Designing an antibody Fv against small ribosomal subunit protein bS6

This site poses a problem of mixed chemistry: its strands and loops set aliphatic and aromatic side chains among acids and arginines. A binder must cover the nonpolar surface while accommodating the charges around it. The target is bS6 from the FCB group of bacteria.

Target: MRTYETVLIWNSSLSEAELKAETGKVQQIVTDGDAELLGLDDWGRRQLAYPISKENEGVYHIVHWKGKTSVKDAIDKMLRINENCLRHLTLRQDRNTRMGSSNKPQAAQAGE

Starting design: VH: QVQLQESGPGLVAPSQSLSITCTVSGFSDDSYEDNWVRQPPGKGLEWLGMIADDGSTYYNSALKSRLSISKDNSKSQVFLKMNSLHTDDTARYYCARGDLTIWIYWGQGTTLTVSS VL: DIVLTQSPASLSASVGETVTITCRASGNIDGFLAWYQQKQGKSPQLLVYSAKNLLDGVPSRFSGSGSGTQYSLKINSLQPEDFGSYYCQHHYDVPFTFGGGTKLEIK

Predicted starting complex, target first:
Amino acid sequence: MRTYETVLIWNSSLSEAELKAETGKVQQIVTDGDAELLGLDDWGRRQLAYPISKENEGVYHIVHWKGKTSVKDAIDKMLRINENCLRHLTLRQDRNTRMGSSNKPQAAQAGE
Amino acid sequence: QVQLQESGPGLVAPSQSLSITCTVSGFSDDSYEDNWVRQPPGKGLEWLGMIADDGSTYYNSALKSRLSISKDNSKSQVFLKMNSLHTDDTARYYCARGDLTIWIYWGQGTTLTVSS
Amino acid sequence: DIVLTQSPASLSASVGETVTITCRASGNIDGFLAWYQQKQGKSPQLLVYSAKNLLDGVPSRFSGSGSGTQYSLKINSLQPEDFGSYYCQHHYDVPFTFGGGTKLEIK
């Protein structure tokens, strides 16, 4: 069992209810896969480093979970065909690096 | 298993053009950004530009007039072209592949010497 | 363009010491900062992404910290294999500029 971080960038046109539903699909795969959901970081709407699918902004969610590679594969498979997901990346965490910490940045504001 | 490898001419005269190829192997169908970086002897790293998955290009503003980045997805190759070479362009040139702007994979680099 | 000012430019330390390298951004990069290690004659290797996240396989004696415009890489209990050059780079917005580098020499 390994600790993972799944970074999700959702289309900024999604409503709050749609965002919750989309991230809920990822959380459901974790819980269905006999894995432990450790937390969710909501980084909010943010400017993208460069445009993706003509979008200049996206909504960043980070799902922290612990499980097997089969769960990682299931998450990646679902997200690869999800039209509302601009980008996703699942990274394995060093088990001595961080535990359950929040990385929520300041609210996005112009000129910060 | 994931590999990037740069190939280029090694030695080029001033005022001529450079073309370097980055060949990528062992990657899945996920989205990527391919970046070019150079390092003059004994100096630091300088970002040259990027080509995004959709083919959009972004360049170092000081070098933009001389740079062109393109790719051929059927061959898994990314190309860097630089015109009007100066001796100051002597450097090791790297390609790097990013995912969400996180650059895990780098090539070994190829050395360009610009000398008459 | 965001300019990264990295300090010190060079640093000498003994095995077992703790060292800190800093990187200051000319504008807010909102935690999107990476640290690389480059050994003589080798390609850069990613150590830290998004300011604090160690890449899998990087020793836990490395840690990144910071926010806004101020960032640091800390190496606890320095080992002989840690000598080389260290670079910060932001991944907040194009262009993805690098700091000037820090050469770490082991006494």

All structures and binding effects here are computed, not measured. H: and L: mark the binder's heavy and light chains, each numbered sequentially, and unprefixed residues belong to the target. Each trial is compared with the template, the best design so far.

1. Problem: Would you expect H:serine 31 to aspartate, H:glutamate 33 to methionine and H:methionine 50 to phenylalanine to help the binder engage bS6? Solution: No, they should greatly hinder engagement. In the template, H:Ser31 packs against Arg87, H:Met50 packs against Tyr50, and H:Glu33 hydrogen-bonds to Tyr50 and forms a salt bridge with Arg87. The variant cannot be docked reliably. Methionine cannot replace the glutamate's polar bonds, but no single edit can be blamed.

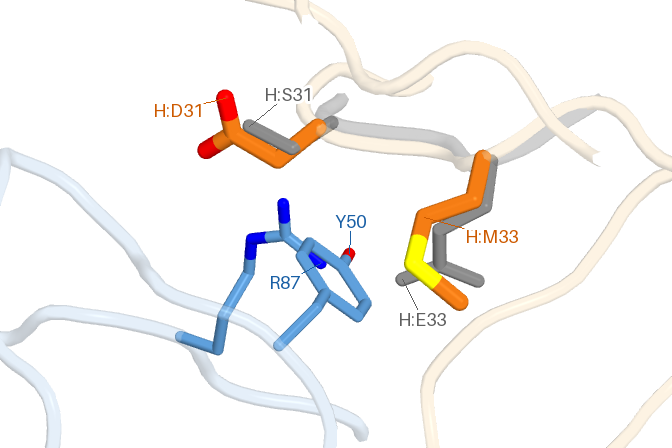
H:serine 31 to aspartate and H:glutamate 33 to methionine, overlaid on the template's pose near Tyr50 and Arg87, with old side chains gray, new ones orange and target residues blue. In every panel, a dashed line is a polar contact in that particular model; some don't hold up in repeat predictions, and the text doesn't count them.

2. Problem: Might the H:tyrosine 58 to glycine variant bind more poorly? Solution: Yes, much poorer binding is expected. The CDR-H2 ring rests against Tyr50, whereas glycine makes no lasting contact. The binder shifts, gaining a salt bridge from H:Asp53 to Arg87 but losing the backbone hydrogen bond between L:Val94 and Ala49. The new bridge apparently cannot repay these losses.

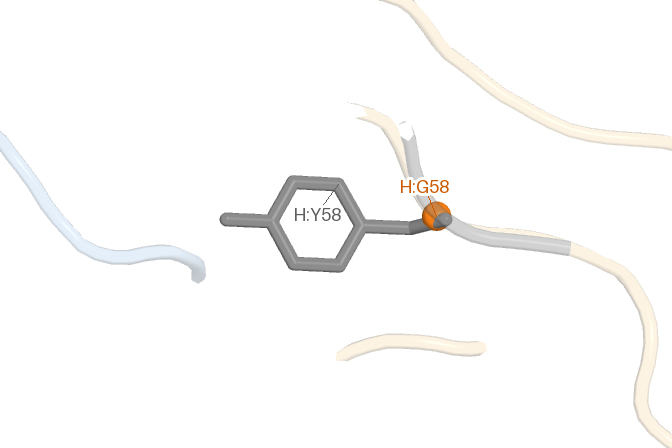
H:tyrosine 58 to glycine, with the template overlaid on the new pose and no target residue near enough to draw.

3. Problem: What consequence does L:aspartate 30 to methionine have for binding? Solution: Predicted binding becomes much weaker. The CDR-L1 aspartate forms a salt bridge with Arg46, which neutral methionine only grazes. The binder also moves, bringing L:Asp56 near the like-charged Asp94. Losing the charge pair is the likeliest cause.

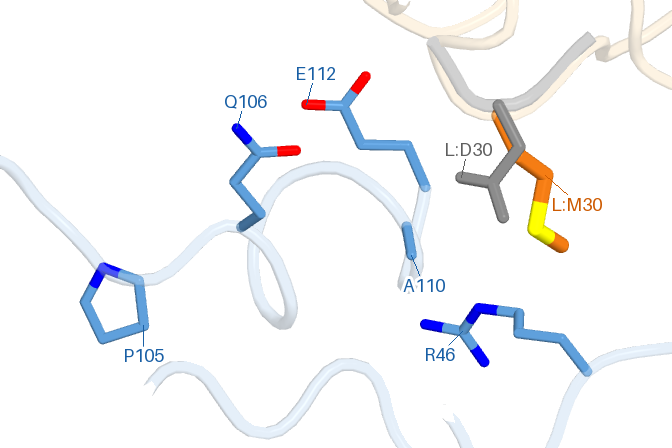
L:aspartate 30 to methionine, with Arg46 and Pro105.

4. Problem: Would you expect H:leucine 100 to phenylalanine, L:aspartate 30 to glutamine and L:aspartate 56 to leucine to aid engagement? Solution: No, they should hinder it. In CDR-H3, phenylalanine keeps leucine's contacts with Val7, Ile9, Arg87 and Leu89 and adds Tyr60. However, L:Gln30 offers Arg46 a hydrogen bond in place of a salt bridge, and L:Leu56 packs against Arg92 without the former charge pairing. The L:Val94 backbone bond also breaks. These losses may outweigh the extra packing, though the edits are not separated.

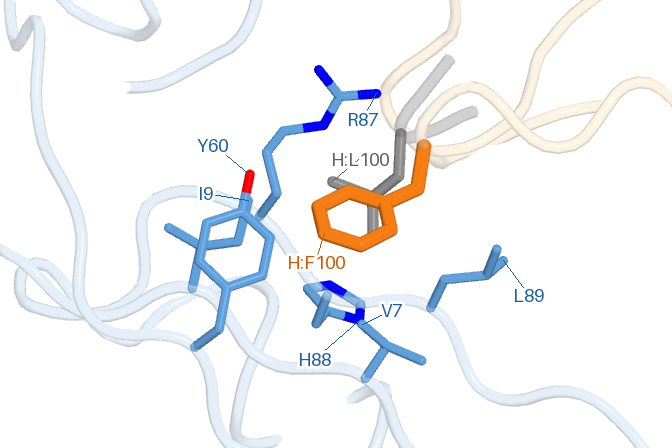
H:leucine 100 to phenylalanine among Val7, Ile9, Tyr60, Arg87, His88 and Leu89.

5. Problem: Might H:tyrosine 58 to aspartate be expected to weaken binding? Solution: Yes, far poorer binding is predicted. A short, charged side chain replaces the ring against Tyr50, and no dependable pose emerges. Together with the glycine result, this suggests that the position needs a broad packing surface.

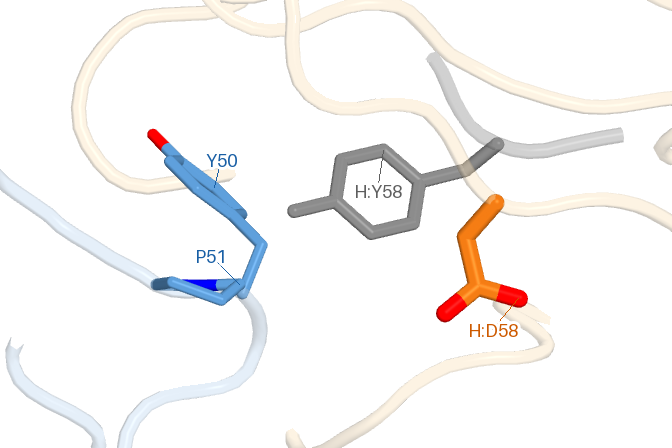
H:tyrosine 58 to aspartate beside Tyr50 and Pro51.

6. Problem: What consequence does H:threonine 101 to serine have? Solution: Predicted binding is essentially unchanged. This CDR-H3 threonine packs against Tyr50, while serine, one methyl group smaller, only brushes Ala49 and Tyr50 in a shifted pose. The methyl seems dispensable, and the template stays.

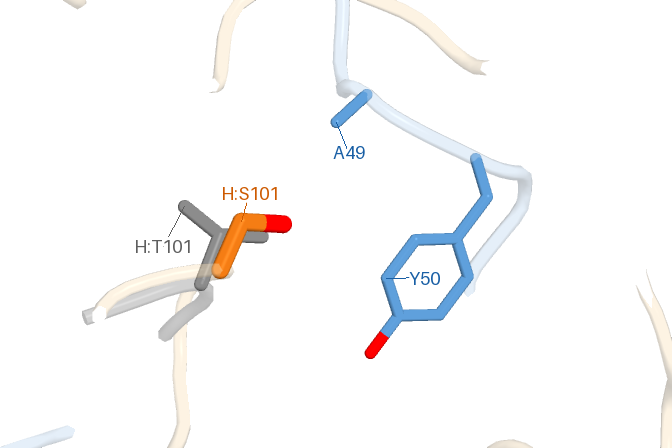
H:threonine 101 to serine near Ala49 and Tyr50, with the template overlaid on the new pose.

7. Problem: Would you expect H:alanine 52 to leucine, H:isoleucine 104 to arginine and L:asparagine 28 to alanine to help? Solution: No, they should hinder engagement. H:Leu52 packs against Tyr50 as alanine does, H:Arg104 lies against Leu91, which isoleucine scarcely reaches, and L:28 makes no stable contact in either form. The binder moves, adding L:Ser50 packing on Trp43 but breaking hydrogen bonds from L:Tyr49 to Gln93 and L:Val94 to Ala49. The bulkier side chains may displace it, but the cause is unresolved.

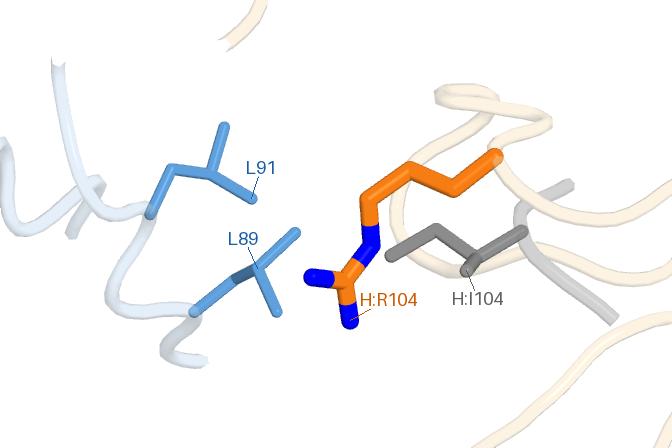
H:isoleucine 104 to arginine near Leu89 and Leu91.

8. Problem: Might the L:leucine 54 to threonine variant bind more poorly? Solution: No, predicted binding is similar. The CDR-L2 leucine packs against Thr97, while threonine, after a shift in pose, just grazes Gln93. This loop contact probably contributes little, and the edit is not kept.

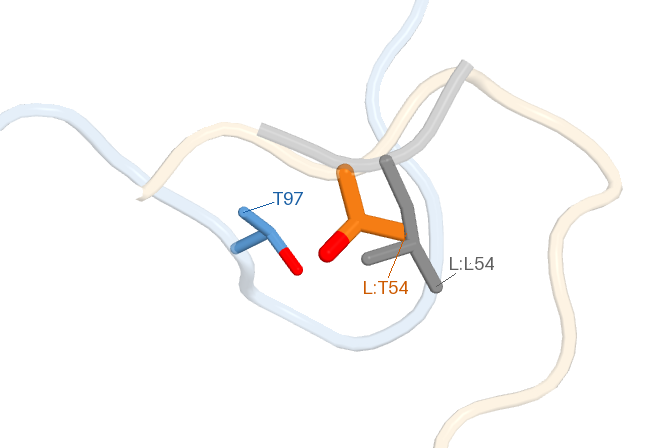
L:leucine 54 to threonine near Thr97.

9. Problem: What consequence does L:phenylalanine 96 to asparagine have? Solution: Binding is predicted to weaken. The CDR-L3 ring covers Ala49, but the smaller, polar asparagine holds no contact and the pose moves. Alanine's methyl group offers an amide nothing to bond with, so a nonpolar partner plausibly suits it better.

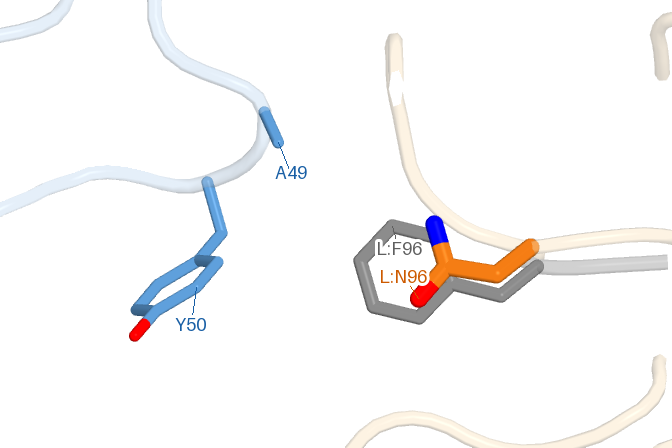
L:phenylalanine 96 to asparagine beside Ala49 and Tyr50.

10. Problem: Would you expect H:leucine 100 to isoleucine to aid engagement? Solution: Yes, it should help. Isoleucine retains the packing on Val7, Ile9, Arg87 and Leu89 and also reaches His88. Branching nearer the backbone may fit this largely nonpolar strand surface better, even though the adjusted pose brings L:Asp56 close to Asp94. This variant becomes the template.

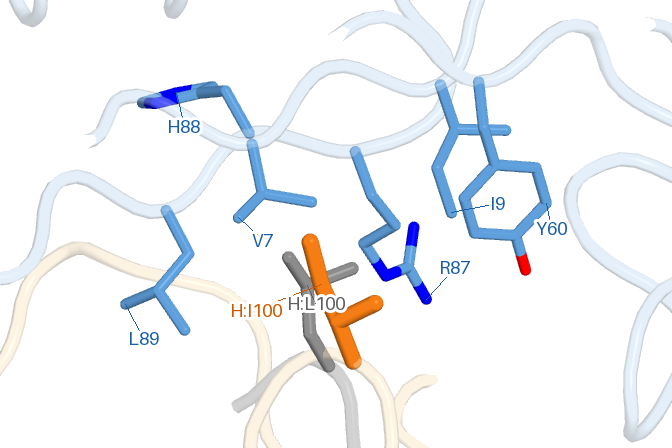
H:leucine 100 to isoleucine among Val7, Ile9, Tyr60, Arg87, His88 and Leu89.

11. Problem: Might the H:aspartate 29 to tyrosine variant bind more poorly? Solution: No, it should bind better. The CDR-H1 aspartate has no regular partner, whereas tyrosine packs against Leu89. As the binder resettles, H:Ile102 also meets Leu89 and H:Asp99 forms a salt bridge with Arg87. These gains seem to outweigh the loss of the L:Val94 backbone bond and of packing on Pro51 and Asp94. The edit joins the template.

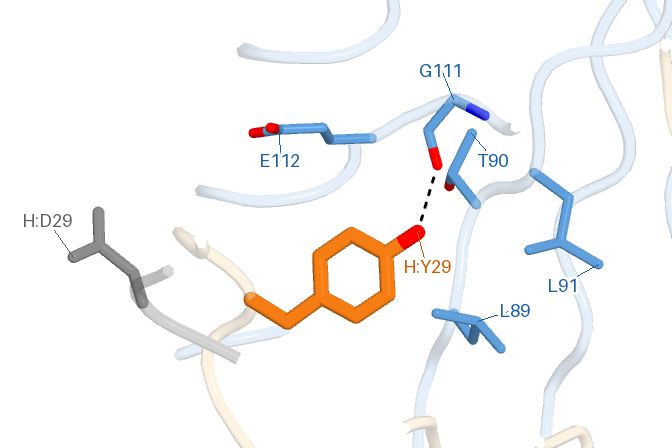
H:aspartate 29 to tyrosine near Leu89, Thr90 and Leu91, with the template overlaid on the new pose.

12. Problem: What consequence do L:glycine 31 to isoleucine, L:asparagine 53 to arginine and L:aspartate 93 to alanine have? Solution: Predicted binding becomes stronger. L:Ile31 packs against Trp43 and Arg46, where glycine makes no lasting contact. L:Arg53 lies against Trp43 and forms salt bridges with Glu5 and Asp41, while asparagine only skims Glu5 and Trp43. L:93 grazes Ala49 either way. L:Tyr49 gains a hydrogen bond to Gln93, although H:Ile102 leaves Leu89, L:Phe32 leaves Tyr60 and L:Asp30 loses a backbone hydrogen bond with Arg46. The new packing and charge pairing are plausible causes, but no edit is isolated. All three enter the template.

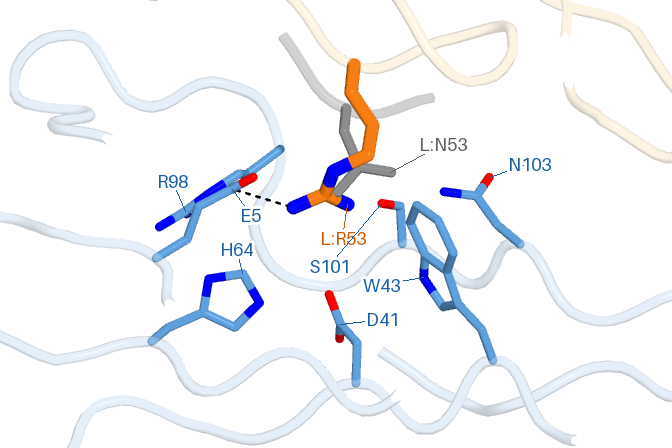
L:asparagine 53 to arginine with Glu5, Asp41 and Trp43.

13. Problem: Would you expect L:isoleucine 31 to valine, L:tyrosine 49 to phenylalanine and L:tyrosine 92 to glutamate to help? Solution: No, they should hinder engagement. The shorter L:Val31 keeps Trp43 but loses Arg46. In the framework, L:Phe49 still packs against Leu91 but lacks the hydroxyl that bonds to Glu5 and Gln93. L:92 remains marginal near Leu48 and Ala49. New packing by H:Tyr58 on Pro51 and L:Phe32 on Trp43 apparently does not compensate, though each edit's share is unknown.

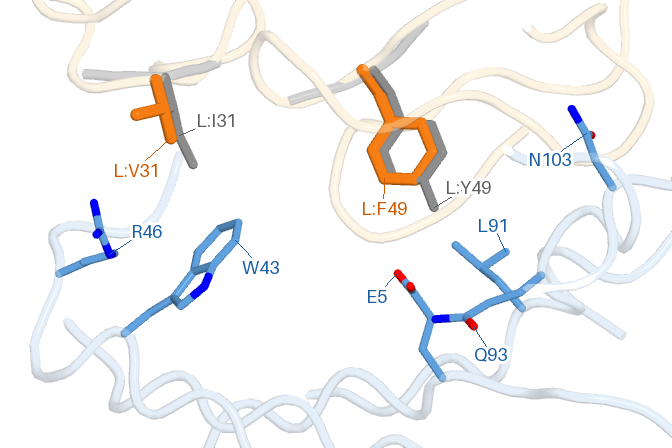
L:isoleucine 31 to valine and L:tyrosine 49 to phenylalanine near Glu5, Trp43, Arg46, Leu91 and Gln93.

14. Problem: Might the H:serine 31 to histidine variant bind more poorly? Solution: No, binding should be similar. Serine now only brushes Arg87, while the larger histidine packs against it. The contacts do not explain why this brings no gain, and the template stays.

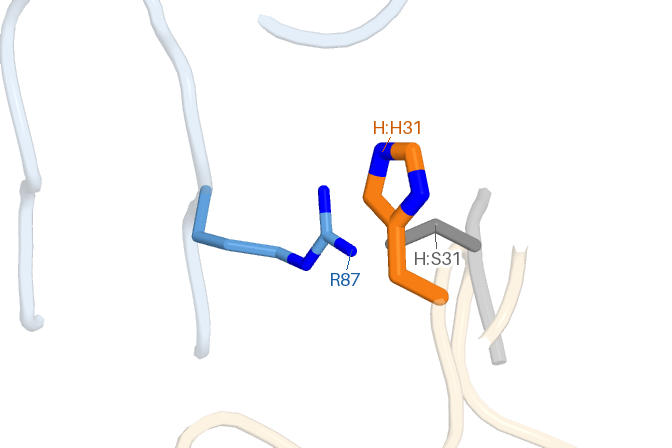
H:serine 31 to histidine beside Arg87.

15. Problem: What consequence does L:tyrosine 92 to histidine have? Solution: Predicted binding hardly changes. The CDR-L3 tyrosine skims Gln47, Leu48 and Ala49, and histidine skims the latter two. L:Tyr49 loses its hydrogen bond to Gln93, suggesting that this bond alone is not decisive. The edit is not kept.

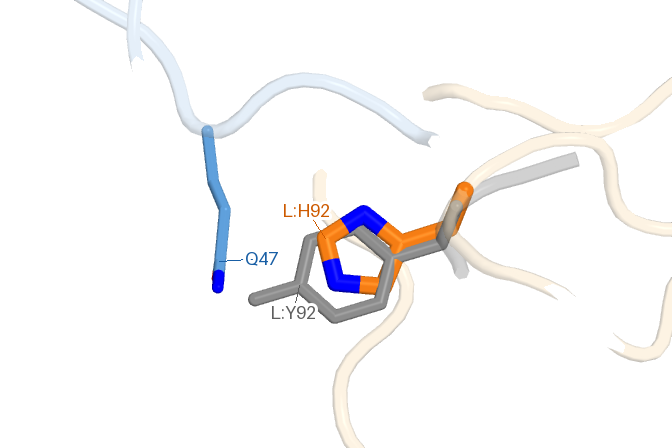
L:tyrosine 92 to histidine near Gln47.

The best design comes from trial 12 and carries H:Tyr29, H:Ile100, L:Ile31, L:Arg53 and L:Ala93. Its interface is modelled with confidence, and it is predicted to bind far better than the starting design.

Final design: VH: QVQLQESGPGLVAPSQSLSITCTVSGFSYDSYEDNWVRQPPGKGLEWLGMIADDGSTYYNSALKSRLSISKDNSKSQVFLKMNSLHTDDTARYYCARGDITIWIYWGQGTTLTVSS VL: DIVLTQSPASLSASVGETVTITCRASGNIDIFLAWYQQKQGKSPQLLVYSAKRLLDGVPSRFSGSGSGTQYSLKINSLQPEDFGSYYCQHHYAVPFTFGGGTKLEIK

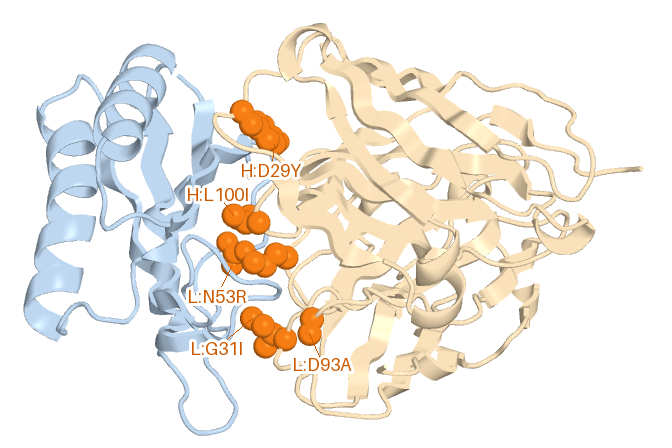
The final complex, with the target pale blue, the binder pale orange and side chains that differ from the start as orange spheres.

The predictions favor nonpolar cover on three patches. Val7, Ile9 and Leu89 suit isoleucine at H:100, with tyrosine at H:29 adding to Leu89. Ala49 and Tyr50 suit aromatic rings at L:96 and H:58. Trp43 is covered by L:Ile31 and L:Arg53, whose support comes from combined edits.

Around these patches, the predictions favor complementary polar groups, most clearly aspartate at L:30 for Arg46. The best model also pairs L:Arg53 with Glu5 and Asp41, H:Asp30 with Arg80 and H:Asp99 with Arg87, and keeps hydrogen bonds from H:Glu33 to Tyr50 and L:Tyr49 to Glu5. H:31, H:101, L:54 and L:92 each tolerate the single substitution tried. The changes to avoid are replacing the rings at H:58 or L:96 with small or polar residues and removing the charge that faces Arg46.